# Editing a nanobody against the toxin MazF

The target is MazF from Yersiniaceae, a member of a family of RNA-cleaving bacterial toxins.

Target sequence: MIEYVPDAGDVVWLRTANGHQVVLVISAQAYNRRVGRMLCCPVTVDLKGYPFEVPLGGDPASAALADQLTSLDWRPRDAQLRGRAEPPALNAVRKLAHVLIG

Starting nanobody: QVQLQESGGGLVQAGGSLRLSCAASGTLYDIFSMGWYRQAPGKEREFVATINIYGLTGYADSVKGRFTISRDNAKNTVYLQMNSLKPEDTAVYYCAVADLLGGGGSGIREYWGQGTQVTVSS

Modelled complex:
Amino acid sequence: MIEYVPDAGDVVWLRTANGHQVVLVISAQAYNRRVGRMLCCPVTVDLKGYPFEVPLGGDPASAALADQLTSLDWRPRDAQLRGRAEPPALNAVRKLAHVLIG
Amino acid sequence: QVQLQESGGGLVQAGGSLRLSCAASGTLYDIFSMGWYRQAPGKEREFVATINIYGLTGYADSVKGRFTISRDNAKNTVYLQMNSLKPEDTAVYYCAVADLLGGGGSGIREYWGQGTQVTVSS
Repeated sequence: MIEYVPDAGDVVWLRTANGHQVVLVISAQAYNRRVGRMLCCPVTVDLKGYPFEVPLGGDPASAALADQLTSLDWRPRDAQLRGRAEPPALNAVRKLAHVLIG
Repeated sequence: QVQLQESGGGLVQAGGSLRLSCAASGTLYDIFSMGWYRQAPGKEREFVATINIYGLTGYADSVKGRFTISRDNAKNTVYLQMNSLKPEDTAVYYCAVADLLGGGGSGIREYWGQGTQVTVSS
């Protein structure tokens, strides 16, 4: 059985104490495999129209929160692939993160 | 020195349609997103629709399937096509623009229009 390793653009379900968290993976697979962590953004279905929300579509409609970039250990959280963001969505998240970080 | 000019509001009967326009002018560097918000009497301003430079759109649940947002980047103009209008859509509609400074730099400036009234009669 081949181990799943998160890759940039993956929409991933992470196990939490109270259920699951959905994230969009930002960091590349080679880094994620080697280090056992990943940079990611939360995904929400509670759209408020803030500039840092990047629509991902779906039913219910969802968005990535580009200003909430974080680093997580993905193996202990039992990361499960649920989908992939289209390239424009990943590009939008990267552009917004760049604005914040420099 | 940025101005947002909304147009297209007015009075319409329930079930009708309206198209709002918002043209942005002045010193703008990198318009990332354009959107529509509304505020009904006695309520907080709420999100209606957004569209970004990559063409990704988001809608509030209350308007999904009835409203369509679009933009014309050459004219720095955003549109809101509102179909199947209901009395609860009555509000002042505001457009908003998020402008990025210098592409790869830090900072976002938000600009807001003065609003246009939409009234839907039963």

The target's site combines a helical stretch from P88 to L100, a loop from L47 to F52, strand residues V54 and P55, and nearby A61. Numbering is sequential along each chain, not by antibody convention, and every edit is in the binder. All structures and outcomes are computed, not measured.

## L to N at position 56

Is this CDR2 edit beneficial, detrimental or neutral?

Strongly detrimental, by prediction. The binder's L56 rests against the target's P55, P88 and A89, and with asparagine no reliable complex emerges. A polar amide probably suits this nonpolar patch poorly.

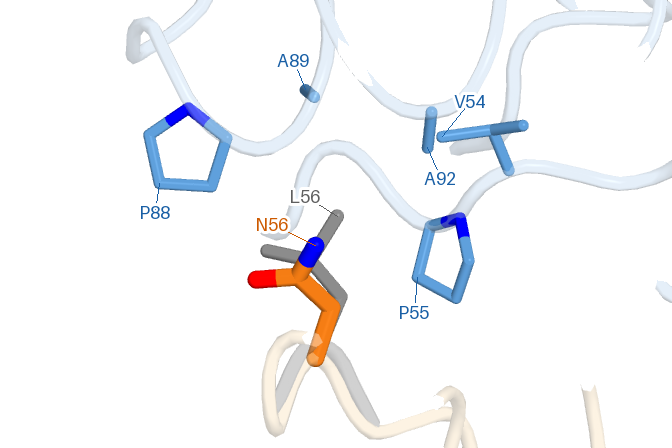
L to N at position 56, overlaid on the earlier pose near target P55, P88 and A89, with the old side chain gray, the new orange and target residues blue. Throughout, dashed lines are the polar contacts of just the one model drawn; the text goes by what most predictions agree on, which may be fewer bonds.

## F to V at position 32, G to F at 103, E to I at 110

Does this mutant retain, exceed or fall short of the starting design's binding?

It is predicted to fall far short. The binder's F32 covers target A92, K95 and L96, its E110 meets target P51, and its G103 has no lasting partner. Valine may underfill the first patch, but the mutant's placement is uncertain and no edit can be singled out.

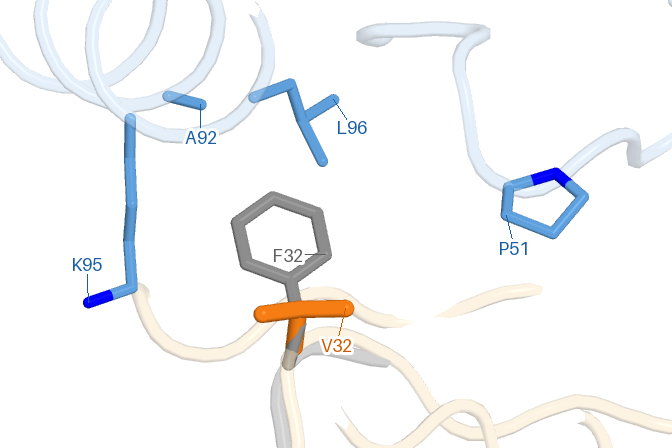
F to V at position 32, overlaid on the earlier pose near target A92, K95 and L96.

## Y to F at position 54

What's the verdict on removing this CDR2 hydroxyl?

Unfavourable, with much weaker predicted binding. The tyrosine lies against target N91, A92 and K95, while the phenylalanine mutant finds no convincing fit. The hydroxyl may suit these partly polar surroundings, though no modelled hydrogen bond explains the loss.

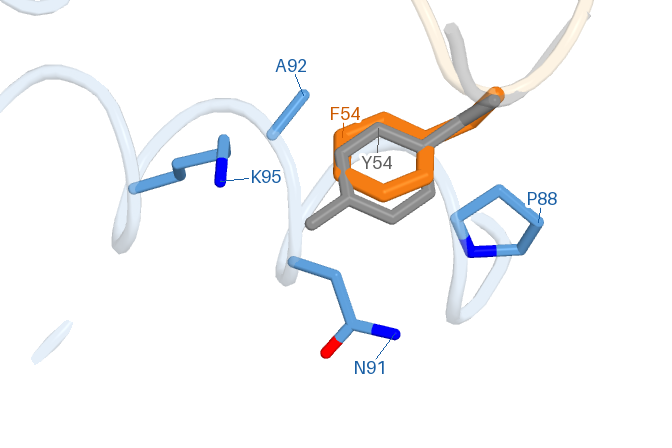
Y to F at position 54, overlaid on the earlier pose near target N91, A92 and K95.

## N to D at position 52, G to D at 58, G to M at 105

Are these edits bad news for binding?

Yes, predicted binding suffers badly. The original residues only graze the target: N52 at P55 and A92, G58 at L47 and P55, and G105 at V99. The mutant has no dependable pose, perhaps because two acids now face nonpolar surface, though methionine could contribute.

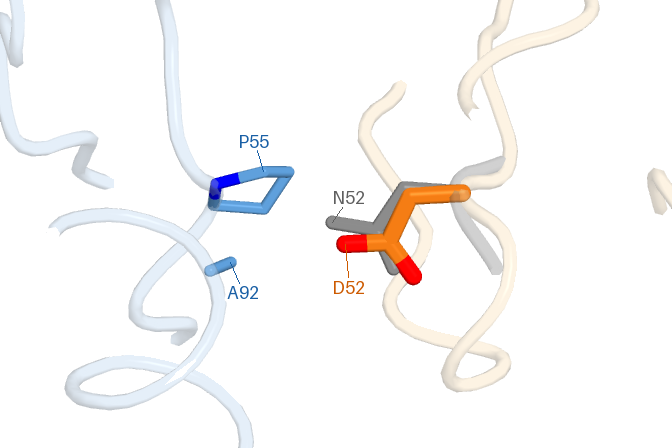
N to D at position 52, overlaid on the earlier pose near target P55 and A92.

## N to P at position 52

Does proline help, harm or make no difference?

It harms predicted binding greatly. The binder's N52 only brushes target P55 and A92, yet the mutant cannot be placed reliably. Proline restricts the backbone and may distort CDR2.

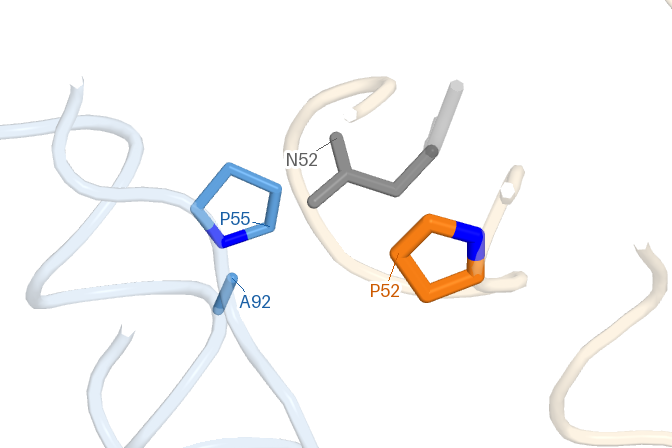
N to P at position 52, near target P55 and A92.

## E to Q at position 110

Does this mutant match, beat or trail the starting design?

It beats it in predicted binding and becomes the best design so far. The CDR3 glutamate packs against target P51, whereas glutamine lightly touches G49 and P51. Since packing does not grow, the gain may come from removing a charge beside uncharged loop residues.

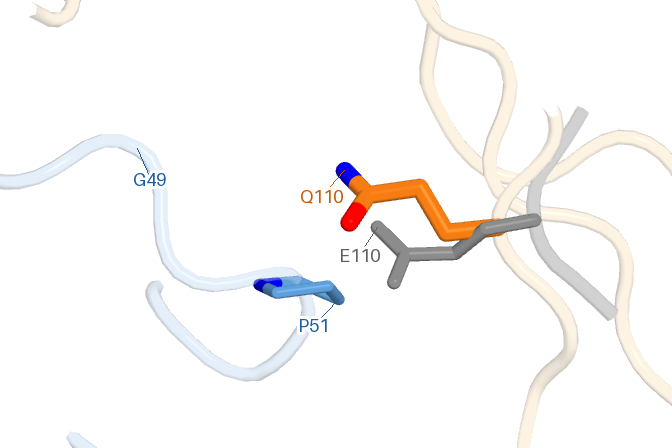
E to Q at position 110, near target G49 and P51.

## F to Y at position 32, Y to L at 54, G to L at 107

How does this trio fare?

Poorly, with far weaker predicted binding. Beforehand, the binder's F32 and Y54 both meet target A92 and K95, and its G107 skims target V99. Afterwards no clear arrangement forms. Losing the tyrosine at 54 is a plausible cause, but is not isolated here.

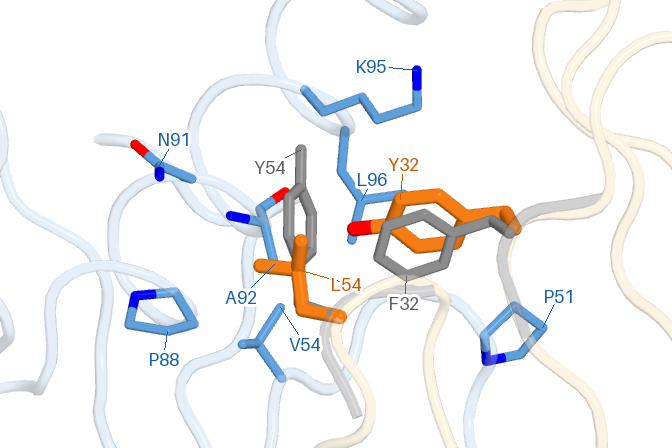
F to Y at position 32 and Y to L at 54, overlaid on the earlier pose near target A92, K95 and L96.

## A to F at position 98, L to R at 101, I to F at 108

Do these CDR3 edits spell trouble?

No, predicted binding rises, and all three carry forward. Where alanine hardly reaches target P51, F98 presses on P51 and F52. The binder's F108 keeps isoleucine's contact with target F52 and trades P51 for L100, while R101 gives up leucine's faint touch on target V99. Larger rings probably cover this hydrophobic surface better, though the credit cannot be divided.

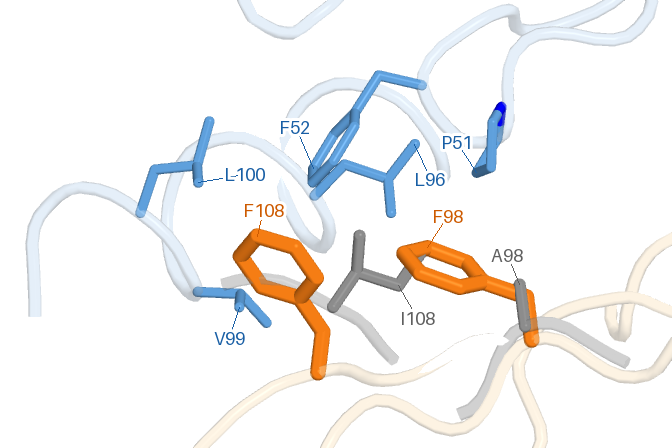
A to F at position 98 and I to F at 108, near target P51, F52 and L100.

## F to Y at position 108

Which describes this edit: beneficial, detrimental or neutral?

About neutral, by prediction, so F108 stays. Tyrosine keeps the contacts with target F52 and L100 and adds V99. The shared ring seems to do the work.

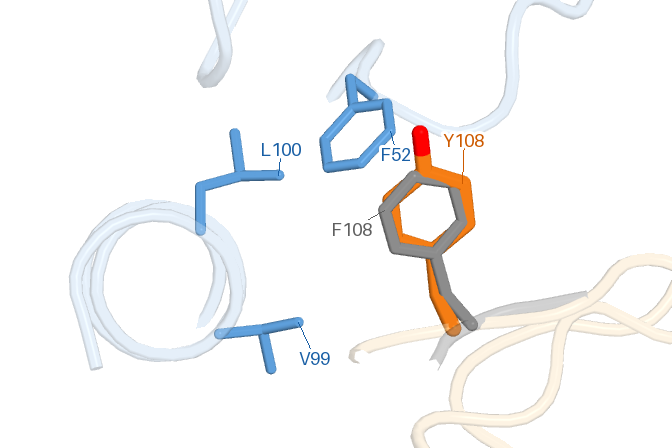
F to Y at position 108, near target F52, V99 and L100.

## F to V at position 32, Y to M at 54

Does this mutant retain, exceed or fall short of the best design so far?

Its predicted binding falls well short, and the binder shifts. V32 keeps target L96 but swaps A92 and K95 for P51 and F52. M54 holds target N91, A92 and K95 but loses P88.

The binder's T50, I53 and L100 gain contacts with target G49, L96 and L100, respectively. However, its D30 loses a salt bridge to target K95, its L100 leaves that same lysine, and its F98 leaves target F52. The two original rings probably help hold the binder in position.

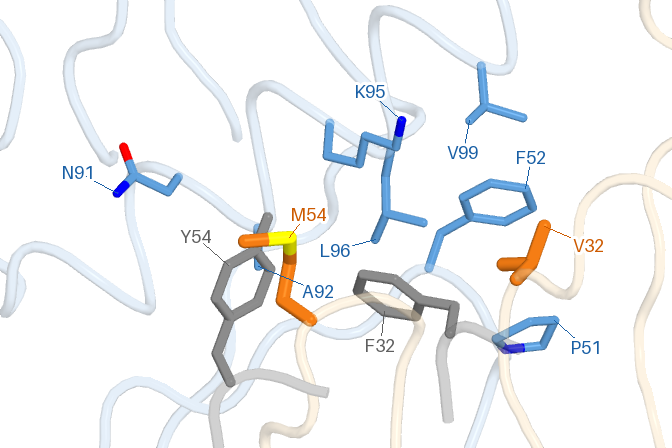
F to V at position 32 and Y to M at 54, near target F52, A92, K95 and L96.

## Y to R at position 54, F to R at 98, L to E at 100

What's the verdict on these charges?

Very unfavourable for predicted binding, with no trustworthy pose. All three replace packing residues: Y54 on the target helix, F98 on target P51 and F52, and L100 on target K95 and V99. Burying charged groups there is probably costly.

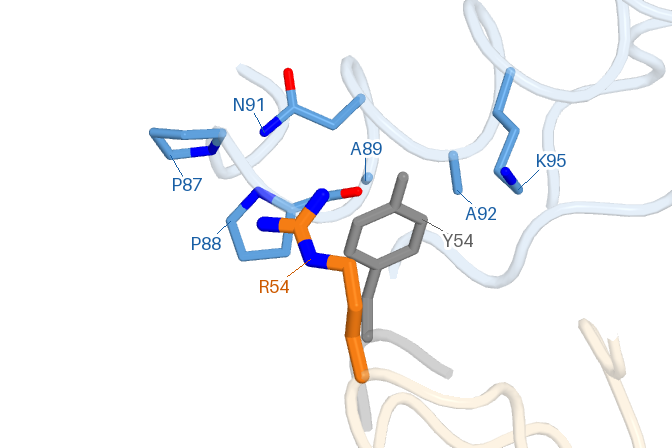
Y to R at position 54, overlaid on the earlier pose near target P88, N91 and K95.

## Y to R at position 54, L to S at 56, T to M at 57

Is this CDR2 combination bad news?

Yes, predicted binding drops steeply, and no pose is convincing. Arginine may be repelled by target K95, and serine offers little to leucine's nonpolar patch. The binder's T57 only grazes target P55, so methionine's role is unclear.

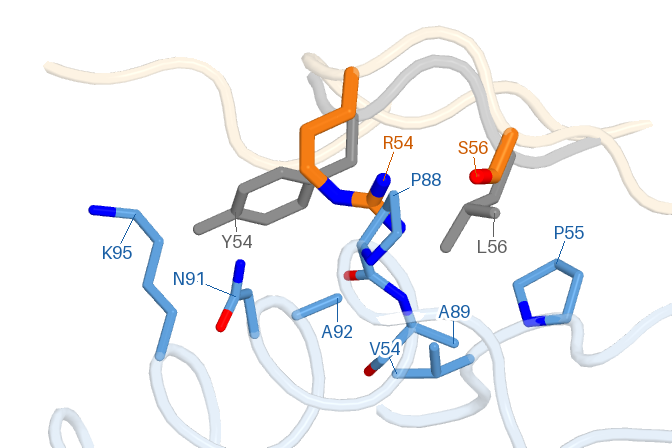
Y to R at position 54 and L to S at 56, overlaid on the earlier pose near target P55, P88 and K95.

## F to D at position 98, Q to V at 110

Is this pair helpful, harmful or neutral?

Very harmful to predicted binding, leaving the complex uncertain. The binder's F98 covers target P51 and F52, while its Q110 just skims P51. Exchanging a ring for an acid is the likelier cause, though neither edit is tested alone.

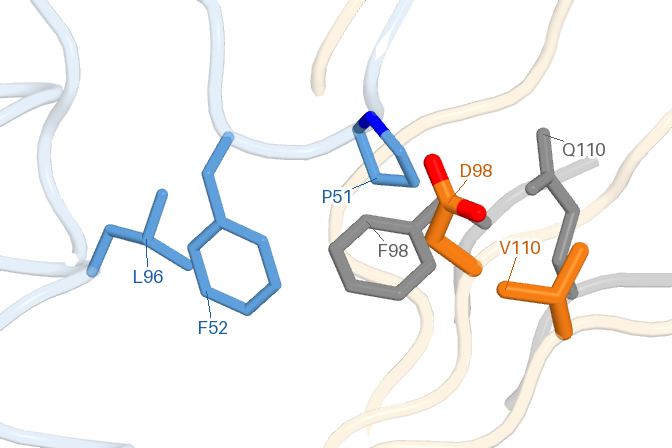
F to D at position 98 and Q to V at 110, near target P51, F52 and L96.

## F to M at position 32, Y to H at 54

Does this mutant equal, surpass or trail the best design so far?

It trails far behind in predicted binding and has no credible fit. Flexible methionine and the smaller histidine ring may not reproduce the original packing around target A92 and K95.

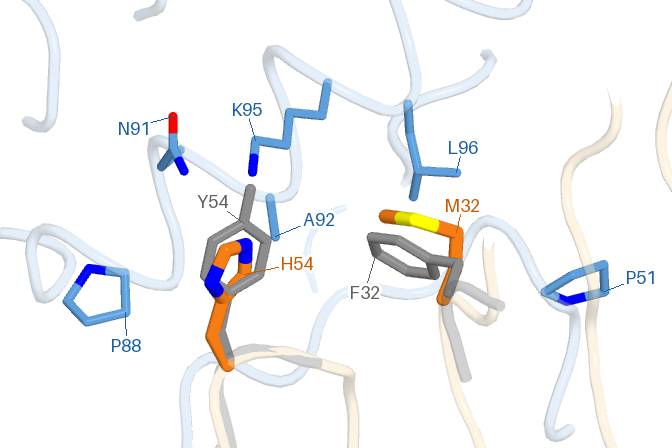
F to M at position 32 and Y to H at 54, near target A92, K95 and L96.

## D to Q at position 30, L to F at 56

How do these edits fare?

Badly, with much weaker predicted binding. Glutamine turns the salt bridge with target K95 into a hydrogen bond. F56 keeps target P88 and A89 but exchanges P55 for E86, and the binder's Y54 loses target K95. Lost charge pairing, excess bulk or both could be responsible.

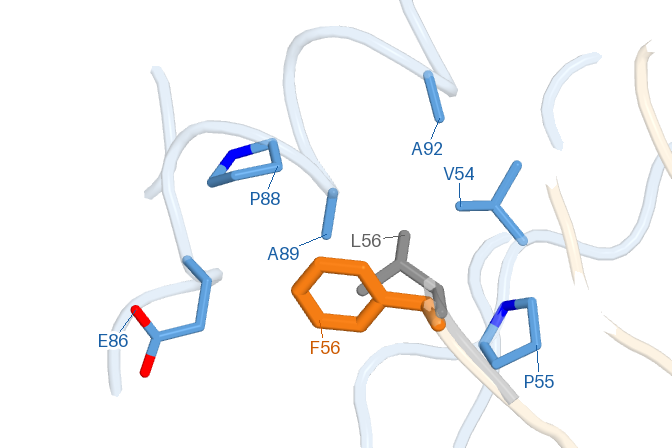
L to F at position 56, near target P55, E86, P88 and A89.

## G to A at position 58, R to E at 109

Does binding suffer from this pair?

No, it is predicted to improve, and both edits are kept. Glycine only brushes target L47 and P55, whereas alanine's methyl packs against P55, although the binder's Y54 loses target P88. Neither residue at 109 contacts the target steadily. The methyl may fill a small gap, but the charge reversal could also contribute.

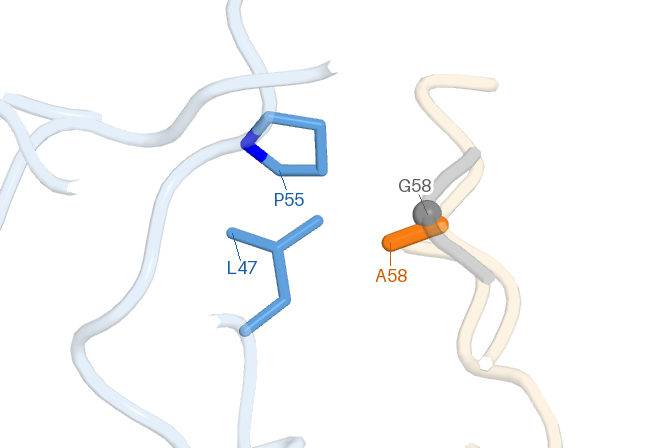
G to A at position 58, near target L47 and P55.

## What this target wants from a binder

The best design overall carries A58, F98, R101, F108, E109 and Q110. Its interface is confidently modelled, and its predicted binding is far better than at the start.

Final sequence: QVQLQESGGGLVQAGGSLRLSCAASGTLYDIFSMGWYRQAPGKEREFVATINIYGLTAYADSVKGRFTISRDNAKNTVYLQMNSLKPEDTAVYYCAVFDLRGGGGSGFEQYWGQGTQVTVSS

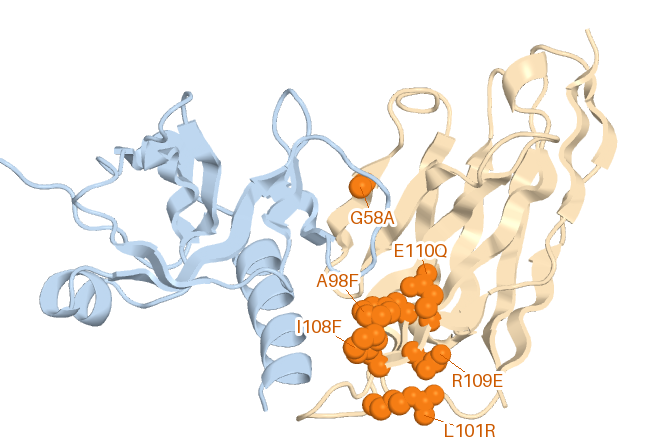
The final complex, with the target pale blue, the binder pale orange and changed side chains as orange spheres.

Along the target helix, the predictions favor the binder's acidic D30 paired with K95, its F32 and Y54 around A92 and K95, and its L100 against K95, L96 and V99. Beside target P55, they favor leucine at 56 and a small alanine at 58.

For the target loop, they favor F98 over P51 and F52, phenylalanine or tyrosine at 108 against F52, and glutamine over glutamate at 110. The binder's framework residues Y37 and F47, never edited, also hold this loop: Y37 hydrogen-bonds to the backbone of target G49, and F47 lies along target L47 to G49.

The predictions argue most directly against asparagine at 56, proline at 52 and even phenylalanine at 54. With less certainty, because those edits come in groups, they discourage replacing the binder's D30 or F32, or placing charges against the target's nonpolar patches.